# Shaping a nanobody against an AraC family regulator

The target, a bacterial AraC family transcriptional regulator (possibly a single domain of it): MSAKLMLNERHSLSEISFVEIVVWRLPLPLSGSHHDFKYRLALIVNGRCVLRYDNEAGKGDHRHKGEEEIPYFFTTPQALLYDFWQNVDNWRP

The starting nanobody: QVQLQESGGGLVQPGGSLRLSCAASGTNEVIPELSWVRQAPGEGREWVSSIVTDSGSTYYADSVKGRFTIARDNVKNTLYLLMDSLKSDDTAVYYCARAMSKKYGYASWGQGTQVTVSS

Co-folded model of the target and the binder:
């Protein structure tokens, strides 16, 4: 069984902002992970990533608000997307 | 990308009932929220109801609360809107939509299904 691309989307929010959403289901969990997903969700404003959720960097499930890195408690991809969009809605420059 | 197609609309008398269906194809299991939105002639789009796919929590606009029920069939990958006690004000094209967020609206839409409530 190979990795399966579940989502790969880009959504323009304004002339200067967009989100990128990529979610994979893996045949085996990433090392140290309790689940079998790999993901990268990002809000880009004026060419800068201002919010990010990912688990690709070998640091487990985490999120970024600017330069701040915070552990993220992953449950499901649906909850992940919901949490990401809530942060996008609340983001202020 | 998620593909959405509505069906089940029609002509019904006031006080009548209809069940709308929305078939979703693609990656439905990773969609956080699905919604019904309607548009009456000459008006903007009005949010009707939503379901959060993970928790199953449901939400309704005040104008339909107690009369409409949103439901999801996980086996058939289908979203429903059960409409009871229909009024002429419910006449509209009904769309199912993949919600992004309250602020930024919807990522994708179906083609819509016409509901007409008239005597």
């Amino acid at each position: 069984m190979s990795a399966k691309l579940m989502l790969n989307e880009r959504h323009s929010l304004s002339e200067i902002s967009f989100v990128e959403i990529v979610v994979w289901r893996l045949p085996l969990p990433l090392s140290g992970s309790h689940h079998d997903f790999k993901y990268r969700l990002a809000l880009i404003v004026n060419g800068r990533c201002v919010l990010r959720y990912d688990n690709e960097a070998g640091k487990g499930d985490h999120r970024h608000k600017g330069e701040e890195e915070i552990p993220y408690f992953f449950t499901t991809p649906q909850a992940l997307l919901y949490d990401f969009w809530q942060n996008v809605d609340n983001w202020r420059p | 990308q998620v593909q959405l197609q509505e069906s089940g609309g029609g002509l019904v008398q006031p006080g009548g009932s209809l069940r709308l269906s929305c078939a979703a194809s693609g990656t439905n299991e990773v969609i956080p929220e699905l919604s019904w939105v309607r548009q009456a002639p000459g008006e903007g789009r009005e949010w009707v109801s939503s379901i959060v796919t993970d928790s199953g929590s449901t939400y309704y606009a005040d104008s339909v609360k107690g009369r409409f029920t949103i439901a999801r069939d996980n086996v058939k990958n289908t979203l429903y809107l059960l409409m009871d006690s229909l009024k002429s004000d419910d006449t509209a094209v009904y769309y199912c939509a993949r919600a992004m967020s309250k602020k930024y609206g919807y990522a994708s839409w179906g083609q819509g299904t016409q509901v007409t409530v008239s005597s």

The site on the target combines strand residues (Met6, Leu7, Glu9, His11, Leu13, Val23, Arg25, Phe37), helical residues (Pro77, Gln78, Ala79, Leu81, Tyr82, Trp85, Val88, Asp89) and Arg92 in a loop.

Numbering runs sequentially along each chain and follows no antibody scheme. Each change is made to the binder's parent sequence, meaning the best design so far. All structures and binding outcomes here come from computation, and none has been measured.

## The CDR3 loop

Problem: What does K103H, a lysine-to-histidine change in CDR3, do?

Solution: The design ranks worse. Histidine is shorter and mostly uncharged, but neither this design nor the starting one can be placed reliably on the target, so contacts offer no explanation.

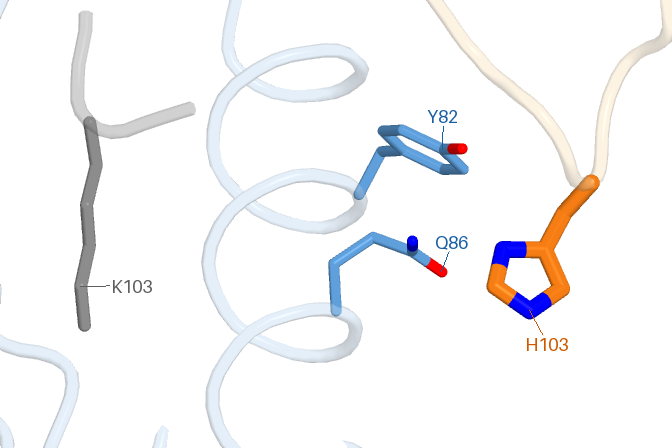
K103H near target Tyr82 and Gln86, with the old binder laid onto the new pose, the old side chain gray, the new one orange and target residues blue. Dashes in these pictures mark polar contacts in a single prediction; the text follows the consensus of the predictions, so the two can differ.

Problem: M100Y puts an aromatic ring in place of a flexible CDR3 methionine. How does it fare?

Solution: Predicted binding is weaker. Tyrosine may be too bulky here, although both poses are too uncertain to show it.

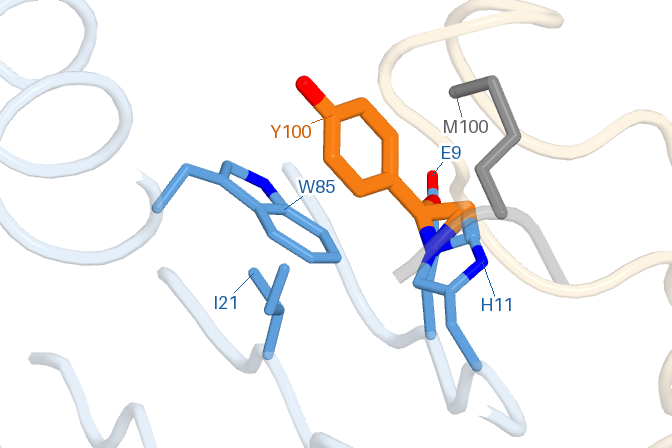
M100Y near target Glu9, His11, Ile21 and Trp85, with the old binder overlaid on the new pose.

Problem: What happens with K103W, which trades a CDR3 charge for a large ring?

Solution: Computed binding goes down, again without a dependable pose. Both histidine and tryptophan trail lysine, which suggests that its charge or flexibility is useful.

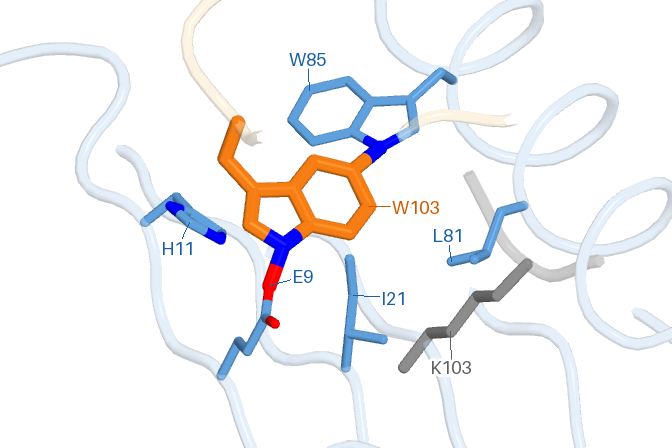
K103W near target Glu9, His11, Ile21, Leu81 and Trp85, with the old binder overlaid on the new pose.

Problem: Y104W enlarges an aromatic side chain in CDR3. What follows?

Solution: This design is predicted to bind worse. Its placement on the target is unresolved, so the cause stays open.

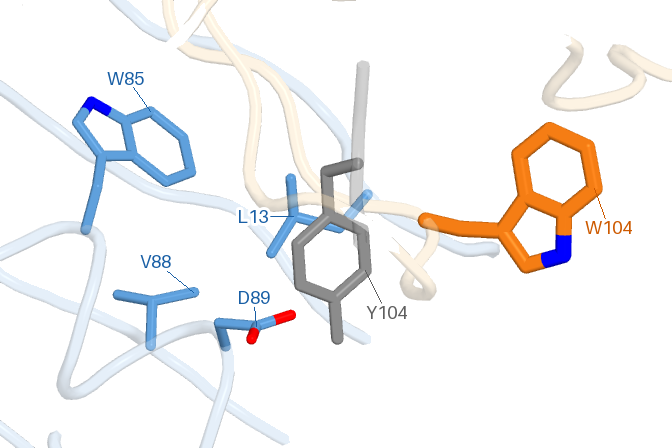
Y104W with target Leu13, Trp85, Val88 and Asp89.

Problem: How does R98L, from charged to hydrophobic at the base of CDR3, compare?

Solution: It ranks worse. Leucine cannot form arginine's salt bridges, but no trustworthy pose ties the result to one. The starting design remains the parent sequence.

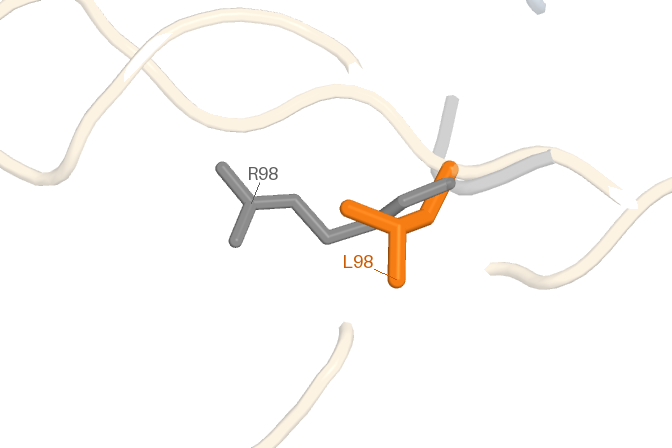
R98L, with the old binder overlaid on the new pose and no target residue near enough to draw.

## CDR1 and CDR3 across the strands and helical face

Problem: N28T swaps one small polar residue for another in CDR1. What is the effect?

Solution: The modelled interaction gets stronger, and N28T enters the parent sequence. The binder now has a credible pose, yet its Thr28 makes no consistent contact with the target. The benefit may be indirect, perhaps through the branched side chain shaping the loop.

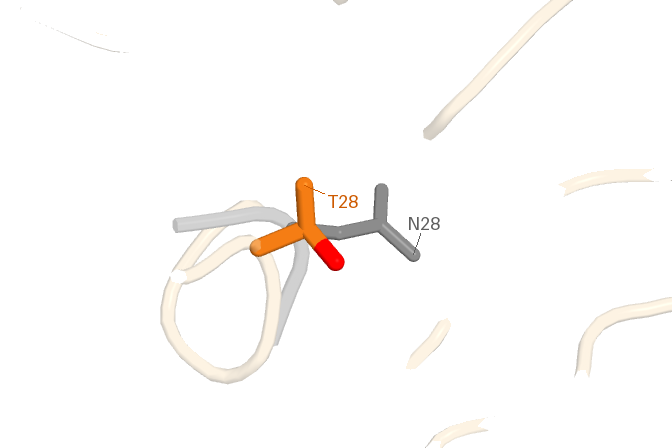
N28T, with no target residue near enough to draw.

Problem: What does M100L, a branched hydrophobic replacement in CDR3, do?

Solution: Computed binding goes up, and the change is kept. The binder's Leu100 rests against target His11 and Trp85, just as methionine does. With the partners unchanged, a plausible reason is that the less flexible leucine fits these rings more snugly.

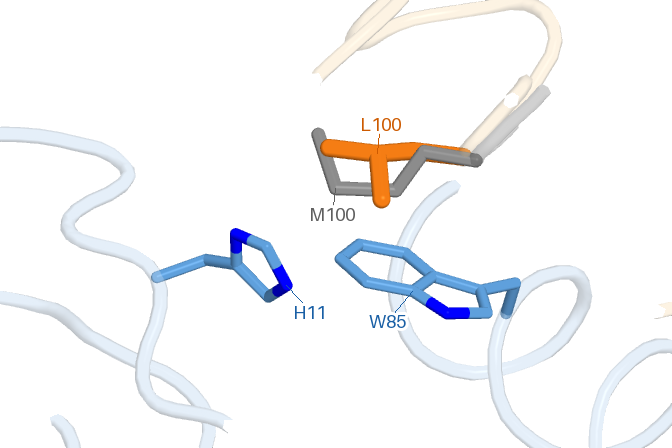
M100L with target His11 and Trp85.

Problem: V30F replaces a small CDR1 side chain with a phenyl ring. How does it rank?

Solution: It ranks better and becomes the parent sequence. The binder's Val30 touches target Met6, Leu7 and Pro77, while Phe30 keeps these and also reaches Val23 and Phe37. The ring probably fills this hydrophobic patch more completely.

Other contacts shift too. Binder Glu29 gains a backbone-to-backbone hydrogen bond with target Gln78, binder Val52 meets target Tyr82, and binder Asp54 hydrogen-bonds to target Thr76. Meanwhile, binder Gln1, Glu29 and Pro32 lose their packing against target Glu9, Met6 and Gln78, respectively.

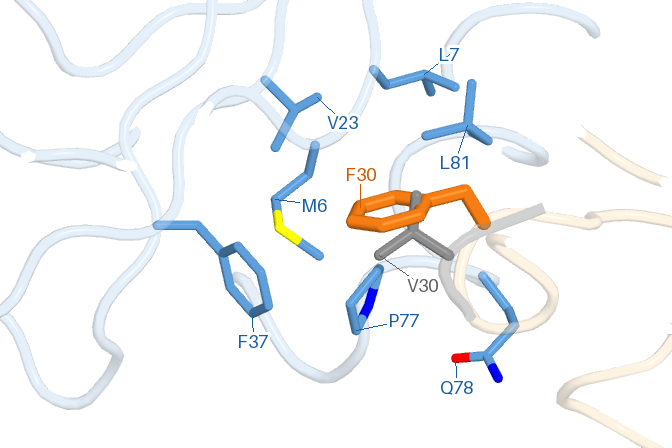
V30F with target Met6, Leu7, Val23, Phe37, Pro77, Gln78 and Leu81.

Problem: What comes of L100Q, which introduces a polar amide into CDR3?

Solution: Predicted binding is far weaker. Leucine lies against target His11 and Trp85, whereas the glutamine design has no reliable pose at all. An amide is costly to bury without hydrogen-bond partners, which may account for the drop.

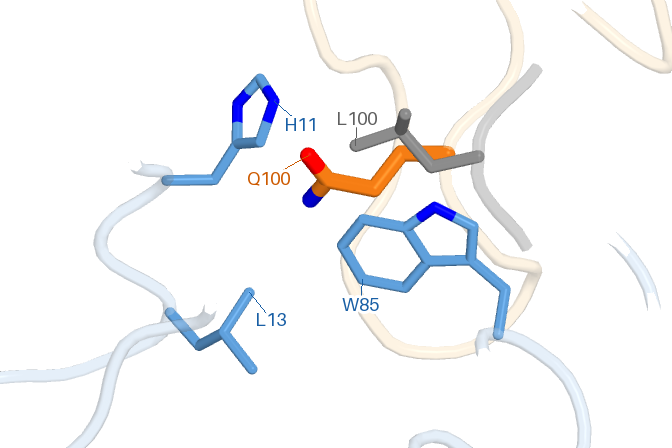
L100Q with target His11, Leu13 and Trp85.

Problem: Y104F removes a hydroxyl from CDR3. What is the outcome?

Solution: The design ranks worse. Both rings contact target Leu13, Trp85 and Val88, so the contacts do not explain the difference. Tyrosine is nevertheless preferred to both aromatic alternatives tried.

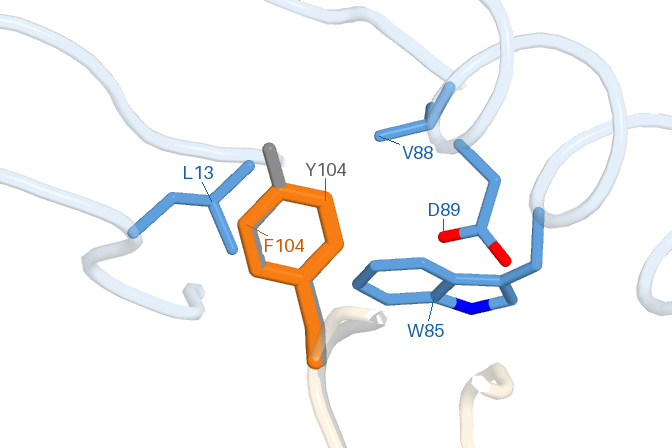
Y104F with target Leu13, Trp85, Val88 and Asp89.

## CDR2 and CDR3 along the helical face

Problem: How does V52A, which shortens a CDR2 side chain, affect the design?

Solution: Computed binding goes down sharply. Binder Val52 leans on target Tyr82, but alanine has no lasting contact and is probably too short to reach. Binder Glu29 also loses its backbone-to-backbone bond with target Gln78, and binder Asp54 leaves target Ala79. New packing and a hydrogen bond between binder Thr27 and target Met6 evidently do not compensate.

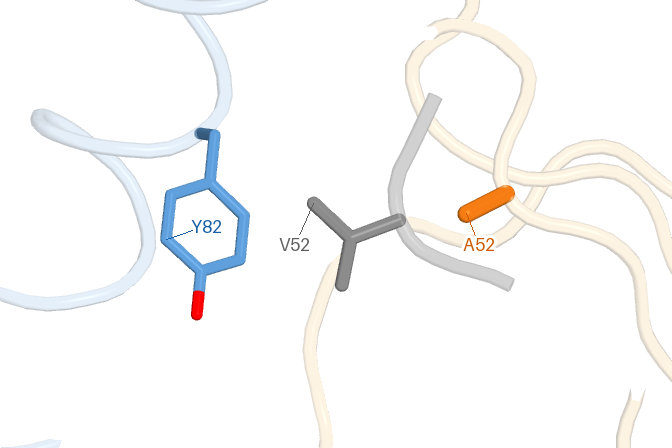
V52A with target Tyr82.

Problem: K102P places a rigid proline in CDR3. What results?

Solution: The modelled interaction gets much weaker. The backbone of binder Lys102 hydrogen-bonds to target Asp89, which proline only grazes. Proline has no backbone NH to donate, a likely cause of the loss. Elsewhere, binder Thr27 gains contact with target Met6, while binder Asp54 parts from target Ala79.

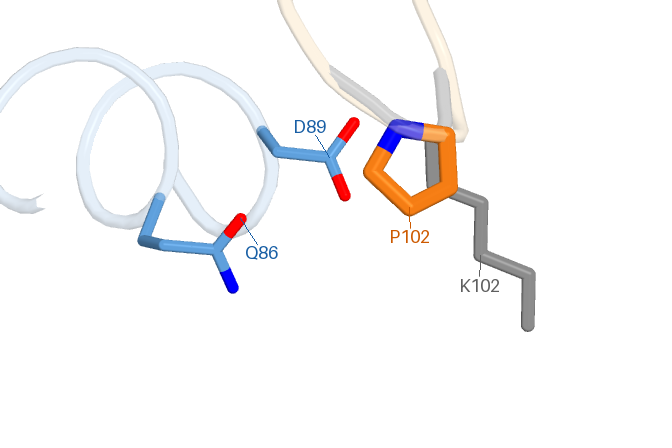
K102P with target Gln86 and Asp89.

Problem: L100F keeps this CDR3 position hydrophobic but makes it aromatic. How does it fare?

Solution: It is predicted to bind far worse. Phenylalanine retains target Trp85 but loses His11. Binder Lys103 also loses its backbone bond to target Asp89, and binder Tyr104 and Asp54 separate from target Trp85 and Ala79, respectively. Taken with the tyrosine and glutamine results, this suggests that the position needs a nonpolar side chain of moderate size.

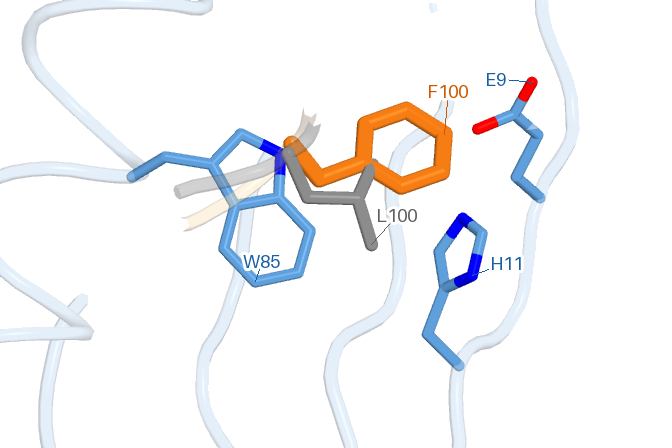
L100F with target Glu9, His11 and Trp85.

Problem: What does D54S, from acidic to small and neutral in CDR2, do?

Solution: Predicted binding is stronger, and the change is carried forward. Binder Asp54 hydrogen-bonds to target Thr76 and touches Ala79; serine gives up that bond and sits against both Gln78 and Ala79. Binder Thr53 now meets target Gln78 too, while binder Glu29 loses a hydrogen bond to that residue but keeps the one between their backbones. A smaller, uncharged side chain may let CDR2 settle closer to the helix.

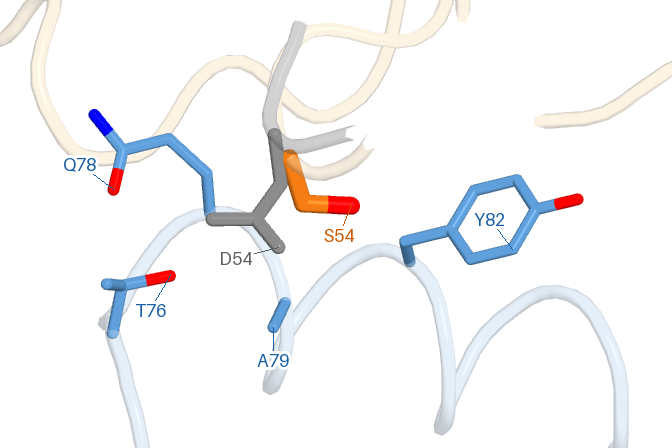
D54S with target Thr76, Gln78, Ala79 and Tyr82.

Problem: With Ser54 in the parent sequence, how does the CDR3 change K102P rank?

Solution: It ranks worse. The backbone bond to target Asp89 disappears again, and proline merely brushes target Gln86 and Asp89. Binder Tyr104 gains packing against that aspartate, apparently too little to replace the bond.

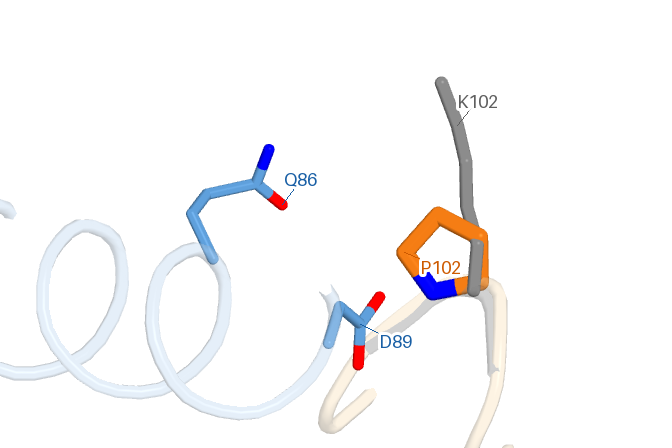
K102P in the Ser54 binder, with target Gln86 and Asp89.

## CDR1 at the hydrophobic patch

Problem: F30Y adds a hydroxyl to the CDR1 ring. What happens?

Solution: Computed binding goes down steeply. Tyrosine keeps target Met6, Leu7, Phe37 and Pro77 and gains a hydrogen bond to Arg25, but loses Val23. Binder Glu29 exchanges its backbone-to-backbone bond with target Gln78 for a different hydrogen bond to that residue. Binder Thr53 and Tyr104 lose target Gln78 and Trp85, respectively. Accommodating the hydroxyl may displace the ring and disturb the wider interface.

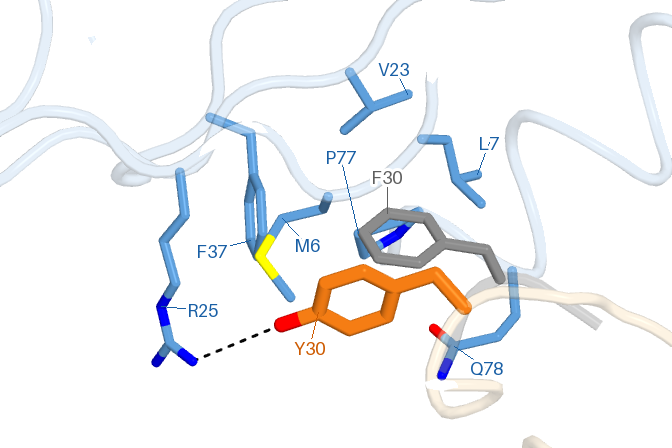
F30Y with target Met6, Leu7, Val23, Arg25, Phe37, Pro77 and Gln78.

## What this target wants from a binder

The best design carries N28T, V30F, D54S and M100L: QVQLQESGGGLVQPGGSLRLSCAASGTTEFIPELSWVRQAPGEGREWVSSIVTSSGSTYYADSVKGRFTIARDNVKNTLYLLMDSLKSDDTAVYYCARALSKKYGYASWGQGTQVTVSS

It ranks far better than the start, and its interface is predicted with moderate confidence.

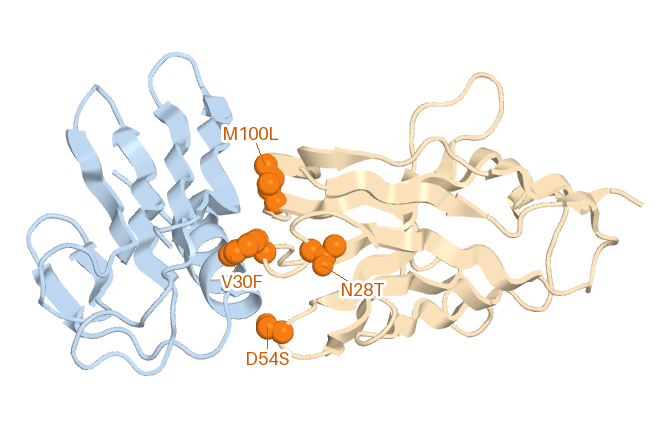
The whole final complex, with the target pale blue, the binder pale orange and side chains that differ from the start as orange spheres.

The predictions favor hydrophobic packing from all three binder loops. Position 30 suits a plain phenyl ring on the patch around target Val23 and Phe37, and position 52 a side chain such as valine that reaches target Tyr82. Position 100 suits leucine against target His11 and Trp85, and position 104 tyrosine against target Leu13, Trp85 and Val88.

Around these, the predictions favor threonine at binder position 28 and a small, neutral serine at 54. In the final model, binder Glu29 and Arg98 form salt bridges with target Arg25 and Glu9, respectively. Target Asp89 takes hydrogen bonds from binder Ser101 and the backbones of Lys102 and Lys103. Lysine outranks both replacements at 103, even though it ends up near the like charge of target Arg92.

The predictions disfavor proline at binder position 102, an amide or aromatic ring at 100, alanine at 52, leucine at 98, other aromatics at 104 and a hydroxyl on the ring at 30. At positions 30 and 54, close fit appears to count for more than an extra hydrogen bond.